# Side-chain replacements in a minibinder against a MarR family regulator

The target is a MarR family DNA-binding transcriptional regulator from Alphaproteobacteria.

Target sequence: MKTGLRRRQKGERATSMMDNALRDSPPPDATGFDPHDWPFFWMTQAVGRYLQRLETALKRVELDVSRWRVLMCLKDGQATSVSEIAELAIVKLPTMTKIVQRMQADGLVTCEARASDGRVTEVSLTERGLAARQEAWTIANKLYVQAFRTIAADDKQRLNRLMESIFNNLSEW

Starting binder sequence: ETPREKSIRGQAQALEWMGEELARRLEQARASEYSDAEDIAEAERKLEAIEDAAEDFRRNGPMPAEEFLEIFFDLML

Computed backbone of the complex, before any changes:
């Protein structure tokens, strides 16, 4: 059931604040709303398509986007905990544990309990993992070049600044 | 094209794309060796929610911006 979406209420608590806002707003259908005018719509479409293409391309080298994310989170010669990788990759901890276990079985990483706290599992790249990361980076870079092939460097820099501004604005809740 | 006609066309197209994307995410979750039952159930709930939103759109017409944005944030992000 779509309880949260349809049951959102401009209840009595919000009535006085919403009355003030509504004095300055047109009626619901007076101006029309087209999602294509909204930047987050396009941000989601662009990222979604990039990830779809990346998944297809990574299959050719026996990788997937999940393994790719782990490879990109790990640093050469350093261990990173499974929980930290899960946080960076925005993946639930039980799911990240499964991904890392499969990558260990494939020889891409090693897992060891942290000496200072045996409850923490630390993950490190193997030699094969380093090679896989480089191969995956090459694939991702080709897609990046294709995605931006008609976009000038100054426009990319402006995009980065705009996205960073949006990111920072959202840190205040 | 009037603002209402633009809104109808734009929202219909956006809802269709969101439904296609959420269906794709469900297929990926079902095919993934890493997904558990909760991951699949969450993807199923999101797909059902967008289908309900699309039906509401067909019956009631375009929705206000804040309602559309809530749906988008809840389901896509």
């Amino acid at each position: 059931m779509k309880t949260g979406l349809r049951r959102r209420q401009k209840g009595e608590r919000a009535t006085s604040m919403m009355d003030n806002a509504l004095r300055d707003s047109p009626p619901p259908d007076a101006t029309g709303f087209d999602p294509h005018d909204w930047p987050f719509f396009w941000m989601t479409q662009a990222v979604g398509r990039y990830l779809q293409r990346l998944e297809t391309a990574l299959k050719r080298v026996e990788l997937d986007v999940s393994r790719w994310r782990v490879l990109m989170c790990l640093k050469d010669g350093q261990a990173t905990s499974v929980s930290e990788i899960a946080e960076l990759a925005i993946v639930k901890l039980p799911t990240m544990t499964k991904i890392v276990q499969r990558m260990q079985a494939d020889g891409l990483v090693t897992c060891e309990a942290r000496a200072s706290d045996g409850r923490v599992t630390e993950v490190s790249l193997t030699e094969r993992g380093l090679a896989a990361r480089q191969e995956a980076w090459t694939i991702a870079n080709k897609l990046y070049v294709q995605a931006f092939r008609t976009i000038a460097a100054d426009d990319k820099q402006r995009l980065n600044r705009l996205m960073e501004s949006i990111f920072n604005n959202l840190s205040e809740w | 094209e009037t603002p209402r006609e633009k809104s109808i066309r734009g929202q219909a197209q956006a809802l269709e794309w969101m439904g296609e994307e959420l269906a794709r995410r469900l297929e990926q979750a079902r095919a993934s060796e890493y997904s558990d039952a909760e991951d699949i159930a969450e993807a199923e709930r999101k797909l059902e929610a967008i289908e309900d939103a699309a039906e509401d759109f067909r019956r009631n017409g375009p929705m206000p911006a804040e309602e559309f944005l809530e749906i988008f944030f809840d389901l896509m992000l």

All structures and binding effects described here are computed, and none has been measured.

## The binder helices around target F41 and T44

The first design makes the binder replacements R24W+P64T+F72H. In the starting binder, R24 on helix 1 rests against target Q52, loop residue P64 has no lasting contact, and F72 on helix 3 lies among target W38, F40, F41 and T44. Computed binding goes up, and this design becomes the running best.

The binder shifts on the target. Its W24 spans target L51, Q52 and E55, T64 meets target D29, and H72 touches target F41 and hydrogen-bonds to target T44. The broad indole and the new polar contact are both plausible contributors, but this design cannot separate them.

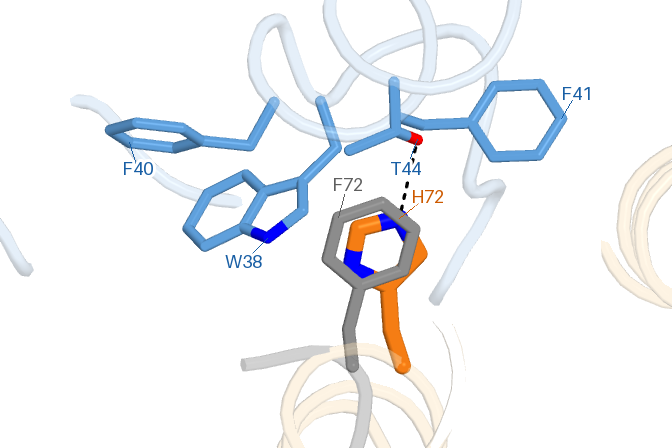
F72H beside target W38, F40, F41 and T44, with the old side chain gray, the new one orange and target residues blue. Dashes in these pictures mark polar contacts in a single prediction; the text goes by what most predictions agree on, which may be fewer bonds.

P3R+M18Q+D39W follows. On helix 1, P3 has no steady partner and M18 leans on target F41, while D39 on helix 2 forms a salt bridge with target K92. The combination is predicted to be very harmful and is dropped. Binder R3 only grazes target T31 and G32, Q18 brushes target Q45, and W39 finds no partner. Binder H72 also loses target F41 and its hydrogen bond to target T44. Reduced cover over the hydrophobic F41 ring is a likely cost, although no replacement is isolated.

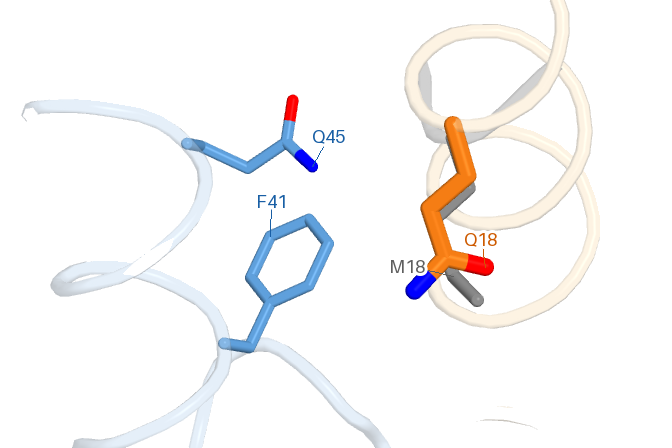
M18Q with target F41 and Q45.

I40V shortens a helix 2 side chain that has no regular contact with the target. Computed binding is essentially unchanged, and I40 stays. Valine makes no contact either, so the missing methyl group probably matters little to the interface.

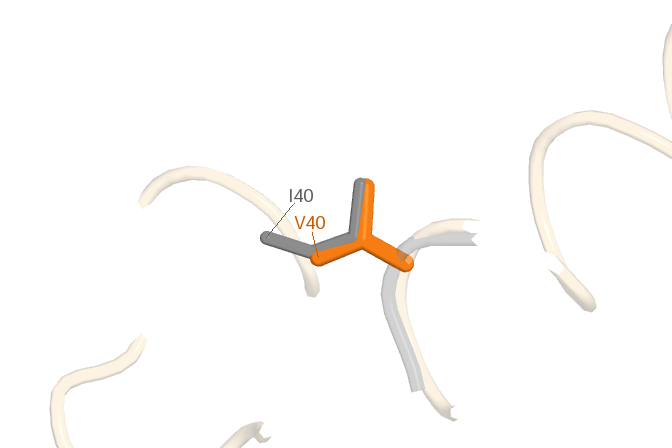
I40V, with no target residue near enough to draw.

## The target's P26 to W38 stretch

In K6H+E66D+L69M, the original K6 on helix 1 forms salt bridges with target D34 and D37. On helix 3, E66 skims target P28 and L69 sits against target W38. The set is predicted to be harmless but brings no gain, so it is not kept. Binder H6 hydrogen-bonds to target D34, D66 pairs with target K10, and M69 reaches target P26, F33 and W38. These contacts may offset the lost salt bridges, or those bridges may contribute little.

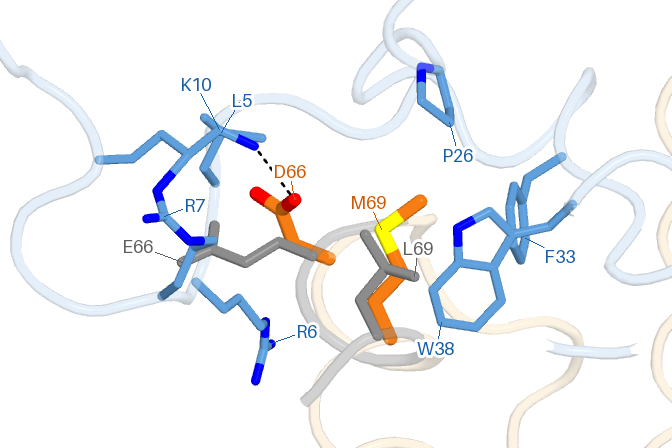
E66D+L69M among target L5, R6, R7, K10, P26, F33 and W38.

S7K replaces a helix 1 serine that lies against target G32 and hydrogen-bonds to the backbone of target F33. Computed binding goes down, so serine remains. The lysine gains a salt bridge to target D29, but the backbone bond disappears, the binder shifts, and binder K6 loses its bridge to target D37. A small hydroxyl side chain appears to suit this close approach to the target loop better than a long, charged one.

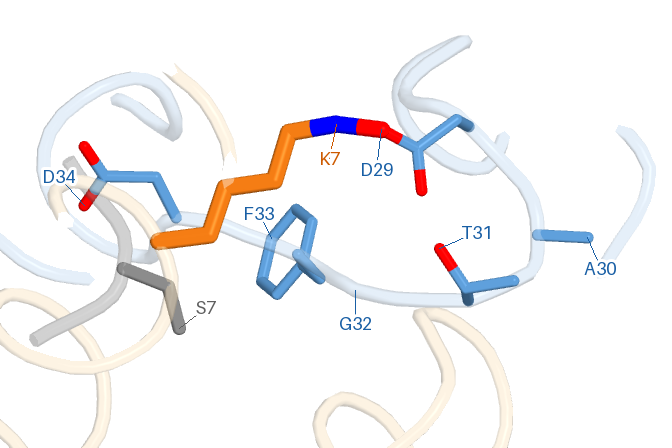
S7K alongside target D29, G32, F33 and D34.

Q13R+E70T+L77V alters a helix 1 glutamine that hydrogen-bonds to target H36, a helix 3 glutamate that grazes target K2, and the terminal leucine, which touches target T44. Together the replacements are predicted to be harmful, and none is retained. Binder R13 meets target H36 without a hydrogen bond, T70 has no partner, and V77 hardly reaches target T44, which also loses its bond to binder H72. These small losses do not establish a cause.

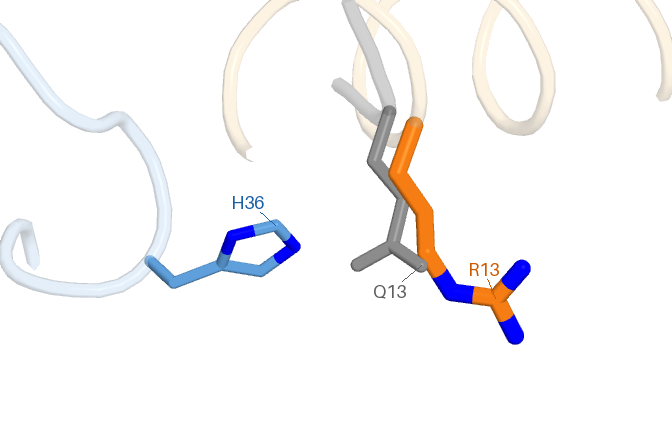
Q13R next to target H36.

## Binder helix 1 and the loop facing target R102

The next design is W17F+E33L+P62S. W17 on helix 1 covers target F41 and W42, loop residue E33 forms salt bridges with target R67 and R102, and P62, in another loop, has no steady contact. Computed binding goes down, leaving the running best in place. Binder F17 retains only target F41, L33 touches target R102 with no charge to pair, and S62 brushes target T31. The salt bridges from binder K6 to target D37 and binder D39 to target K92 also vanish. The smaller ring, the lost charge pairs or both could be responsible.

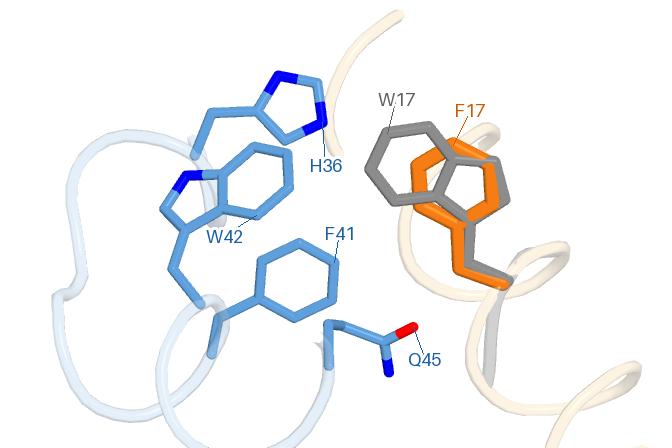
W17F with target H36, F41, W42 and Q45.

E33D+M63F shortens the glutamate that pairs with target R67 and R102 and replaces a loop methionine that has no regular partner. Computed binding holds about level, and the pair is set aside. Binder D33 touches target R102 without salt bridges, while F63 meets target R6. The hydrogen bonds of binder Q13 and H72 are lost too. Either these polar contacts are dispensable or the new ring compensates for them.

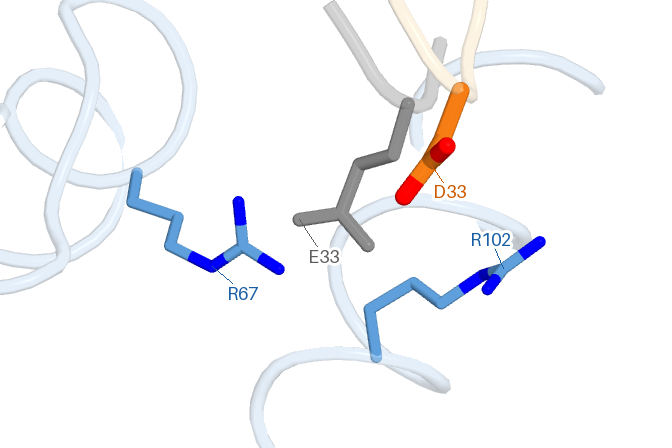
E33D facing target R67 and R102.

W24R restores the starting arginine on helix 1, where tryptophan lies across target L51, Q52 and E55. The reversal is predicted to be harmful, so W24 stays. Arginine contacts only target Q52, and the hydrogen bonds from binder E21 to target Q52 and binder H72 to target T44 disappear. This single replacement supports a contribution from W24 itself, probably because its rigid ring covers more of the target helix and steadies other contacts.

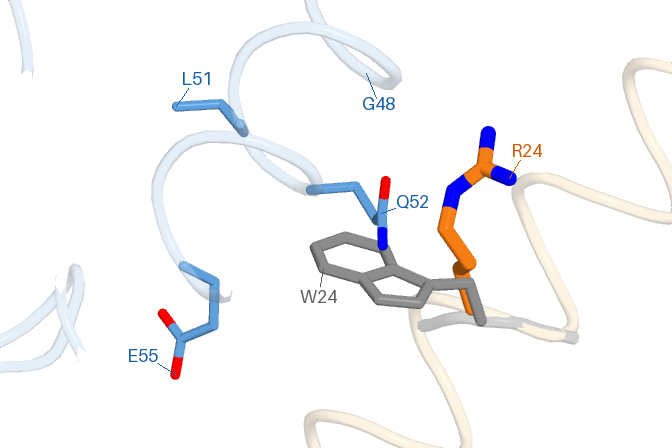
W24R against target G48, L51, Q52 and E55.

Y34F removes the hydroxyl from a loop tyrosine that nestles among target S66, K98, I99 and R102 and hydrogen-bonds to target R67. Computed binding goes up, and F34 joins the running best. The ring keeps its neighbors and now rests against target R67, although binder D39 loses its bridge to target K92. Lysine and arginine have long hydrocarbon stems that can cradle a ring, and burying a hydroxyl among them may cost more than its hydrogen bond returns.

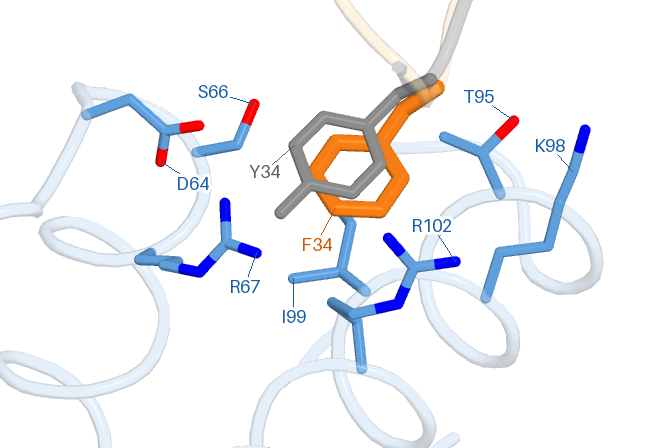
Y34F surrounded by target S66, R67, K98, I99 and R102.

## In and around binder helix 3

L69I+F73N changes helix 3, where L69 touches target W38 and F73 has no lasting target contact. The pair is predicted to be helpful, and both replacements are carried forward. Binder I69 still meets target W38, N73 just reaches it, and L77 leaves target T44. The contacts do not explain the gain. Isoleucine may fit better, or a polar residue may suit position 73 better than an unengaged ring.

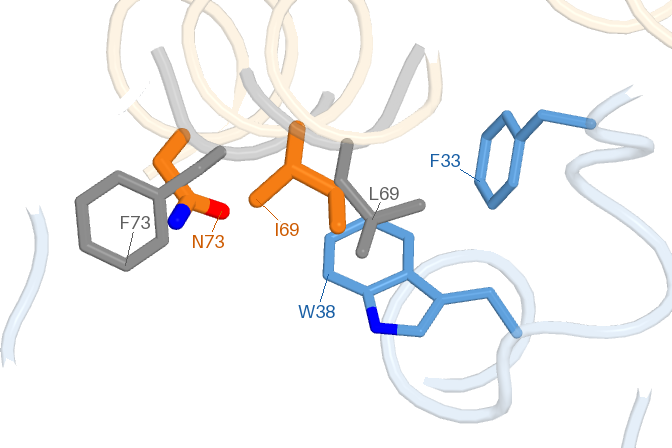
L69I+F73N near target F33 and W38.

N60R places a positive charge on helix 2, at an asparagine with no steady target partner. The replacement is predicted to be harmless, with no advantage, and is not adopted. Arginine also fails to engage the target, which probably accounts for the flat result.

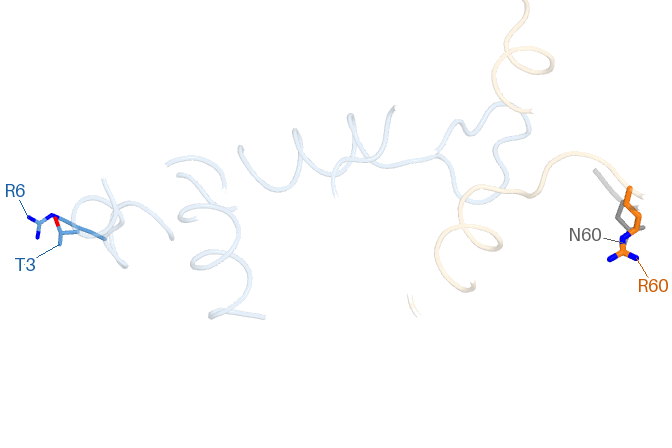
N60R with target T3 and R6.

P62A+E67K replaces a loop proline and a helix 3 glutamate, neither in regular contact with the target. Computed binding scarcely moves, and the running best stands. The new residues make no contacts either, suggesting that a looser backbone and a reversed charge are tolerated here.

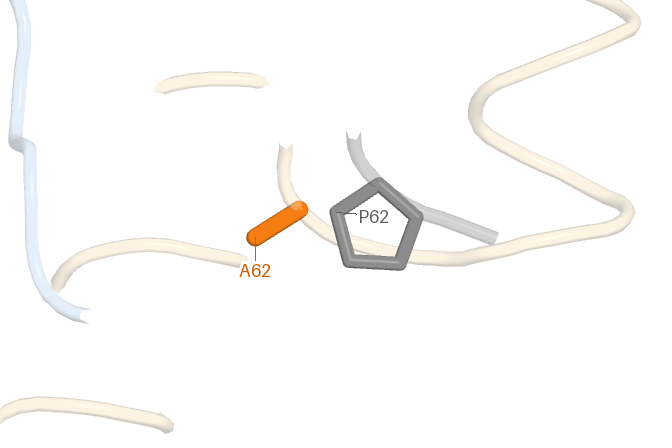
P62A, with no target residue within drawing range.

E66A+F68L acts on helix 3, where E66 skims target D29 and F68 lies against target F33 and P35. Computed binding goes down and the design is discarded. Binder A66 touches target P28 and forms a backbone hydrogen bond with it, while L68 keeps the ring's partners. On helix 1, however, S7 loses its bond to target F33 and M18 leaves target F41. The phenylalanine may help hold this region in register, though E66A could share the blame.

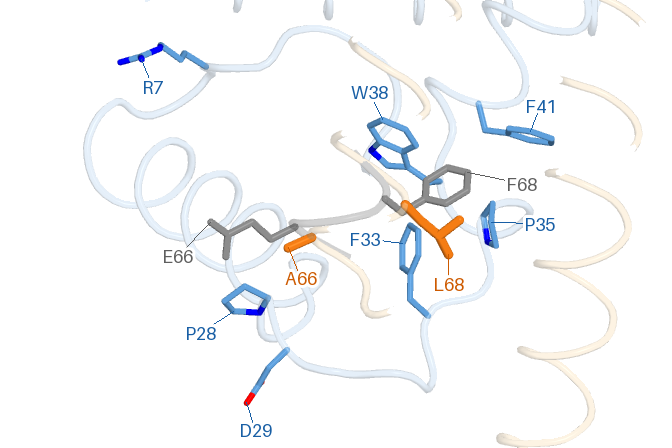
E66A+F68L among target P28, D29, F33, P35, W38 and F41.

M18K+F68V replaces both the methionine on target F41 and the ring on target F33 and P35. This design is predicted to be harmful and is not kept. Binder V68 retains those neighbors, but K18 leaves target F41 and only grazes target Q45. Binder S7 again loses its backbone bond, while E21 and W24 lose target G48 and L51, respectively. The recurring losses suggest that position 18 favors a nonpolar side chain and position 68 a large one, although neither is changed alone.

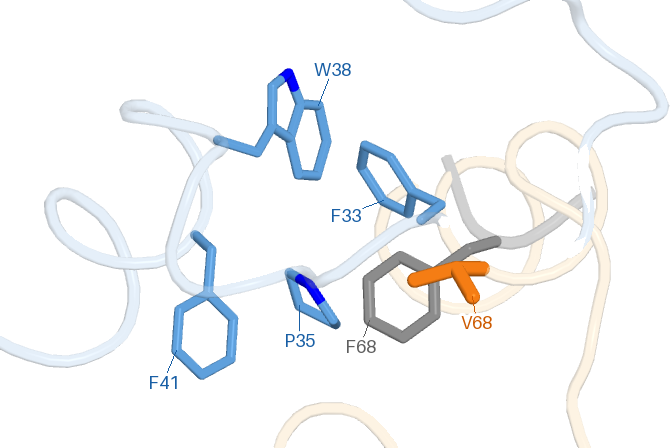
F68V beside target F33, P35, W38 and F41.

## Binder helix 2 and the loop before it

F34W+D52M enlarges the loop ring held by target S66, R67, K98, I99 and R102, and replaces a helix 2 aspartate that now lacks a steady partner. Computed binding stays about the same, so neither replacement is adopted. Binder W34 keeps those neighbors and hydrogen-bonds to target D64, M52 contacts nothing, and E33 no longer lies snugly against target R102. The site appears to accept a larger ring without rewarding it.

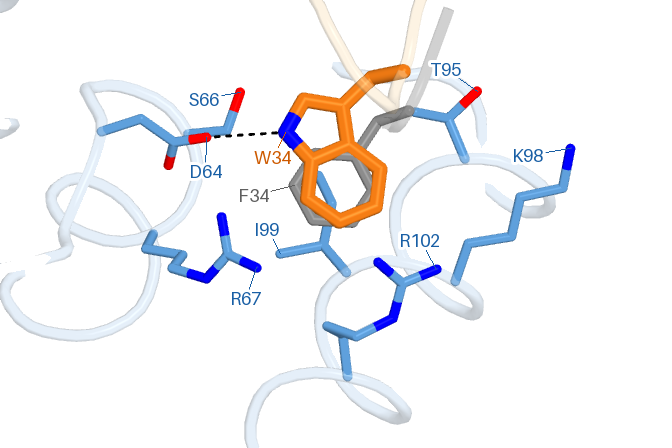
F34W with target D64, S66, R67, K98, I99 and R102.

N60L puts a hydrophobic side chain in place of the unengaged asparagine on helix 2. The predicted effect is neutral, and N60 remains. Leucine, like arginine, finds no lasting contact, so this position probably lies outside the working interface.

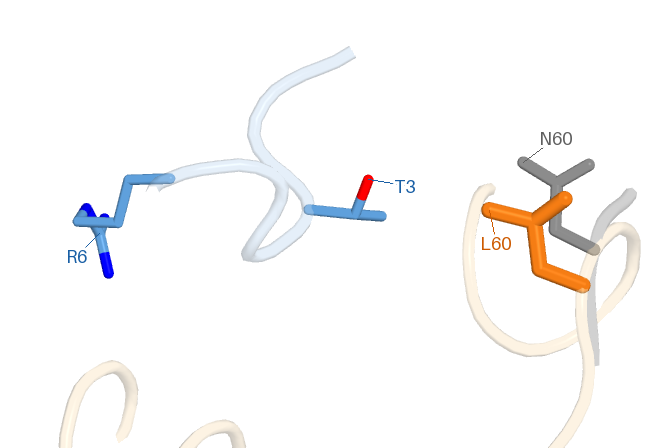
N60L with target T3 and R6.

## The interface as a whole

The best design overall carries R24W+Y34F+P64T+L69I+F72H+F73N. Its computed binding is far above that of the starting binder, and its interface is predicted with confidence.

Final binder sequence: ETPREKSIRGQAQALEWMGEELAWRLEQARASEFSDAEDIAEAERKLEAIEDAAEDFRRNGPMTAEEFIEIHNDLML

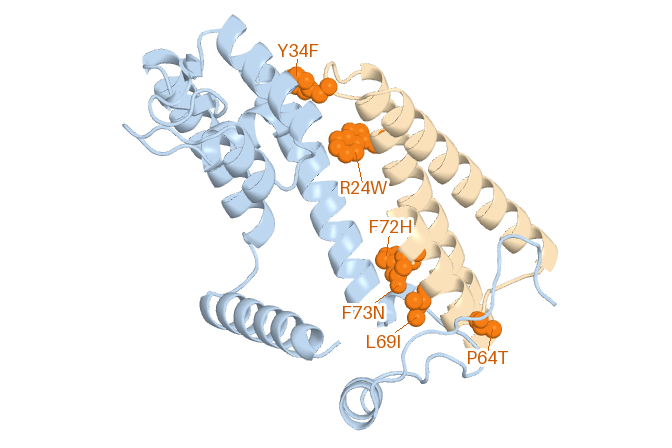
The final complex, with the target pale blue, the binder pale orange and side chains that differ from the start as orange spheres.

Along binder helix 1, the predictions favor a small hydrogen-bonding residue at position 7 for the backbone of target F33, and tryptophan at 24 across target L51, Q52 and E55. In the following loop they favor an aromatic ring at 34 among target R67, K98, I99 and R102, with phenylalanine ahead of tyrosine. Single replacements support each of these preferences.

Combined replacements point less firmly to keeping binder W17 and M18 over target F41, and binder F68 against target F33 and P35. Binder I69 and H72 supply a branched hydrophobic contact with target W38 and a hydrogen bond to target T44, respectively, but neither can be credited alone. Binder positions 40, 60, 62 and 67 appear to offer little leverage.

The predictions argue against lysine at binder position 7, arginine at 24 and, more tentatively, polar residues at 18 or smaller side chains at 17 and 68. Overall they favor preserving nonpolar cover and the close fit to the target loop over adding a salt bridge or hydrogen bond at their expense.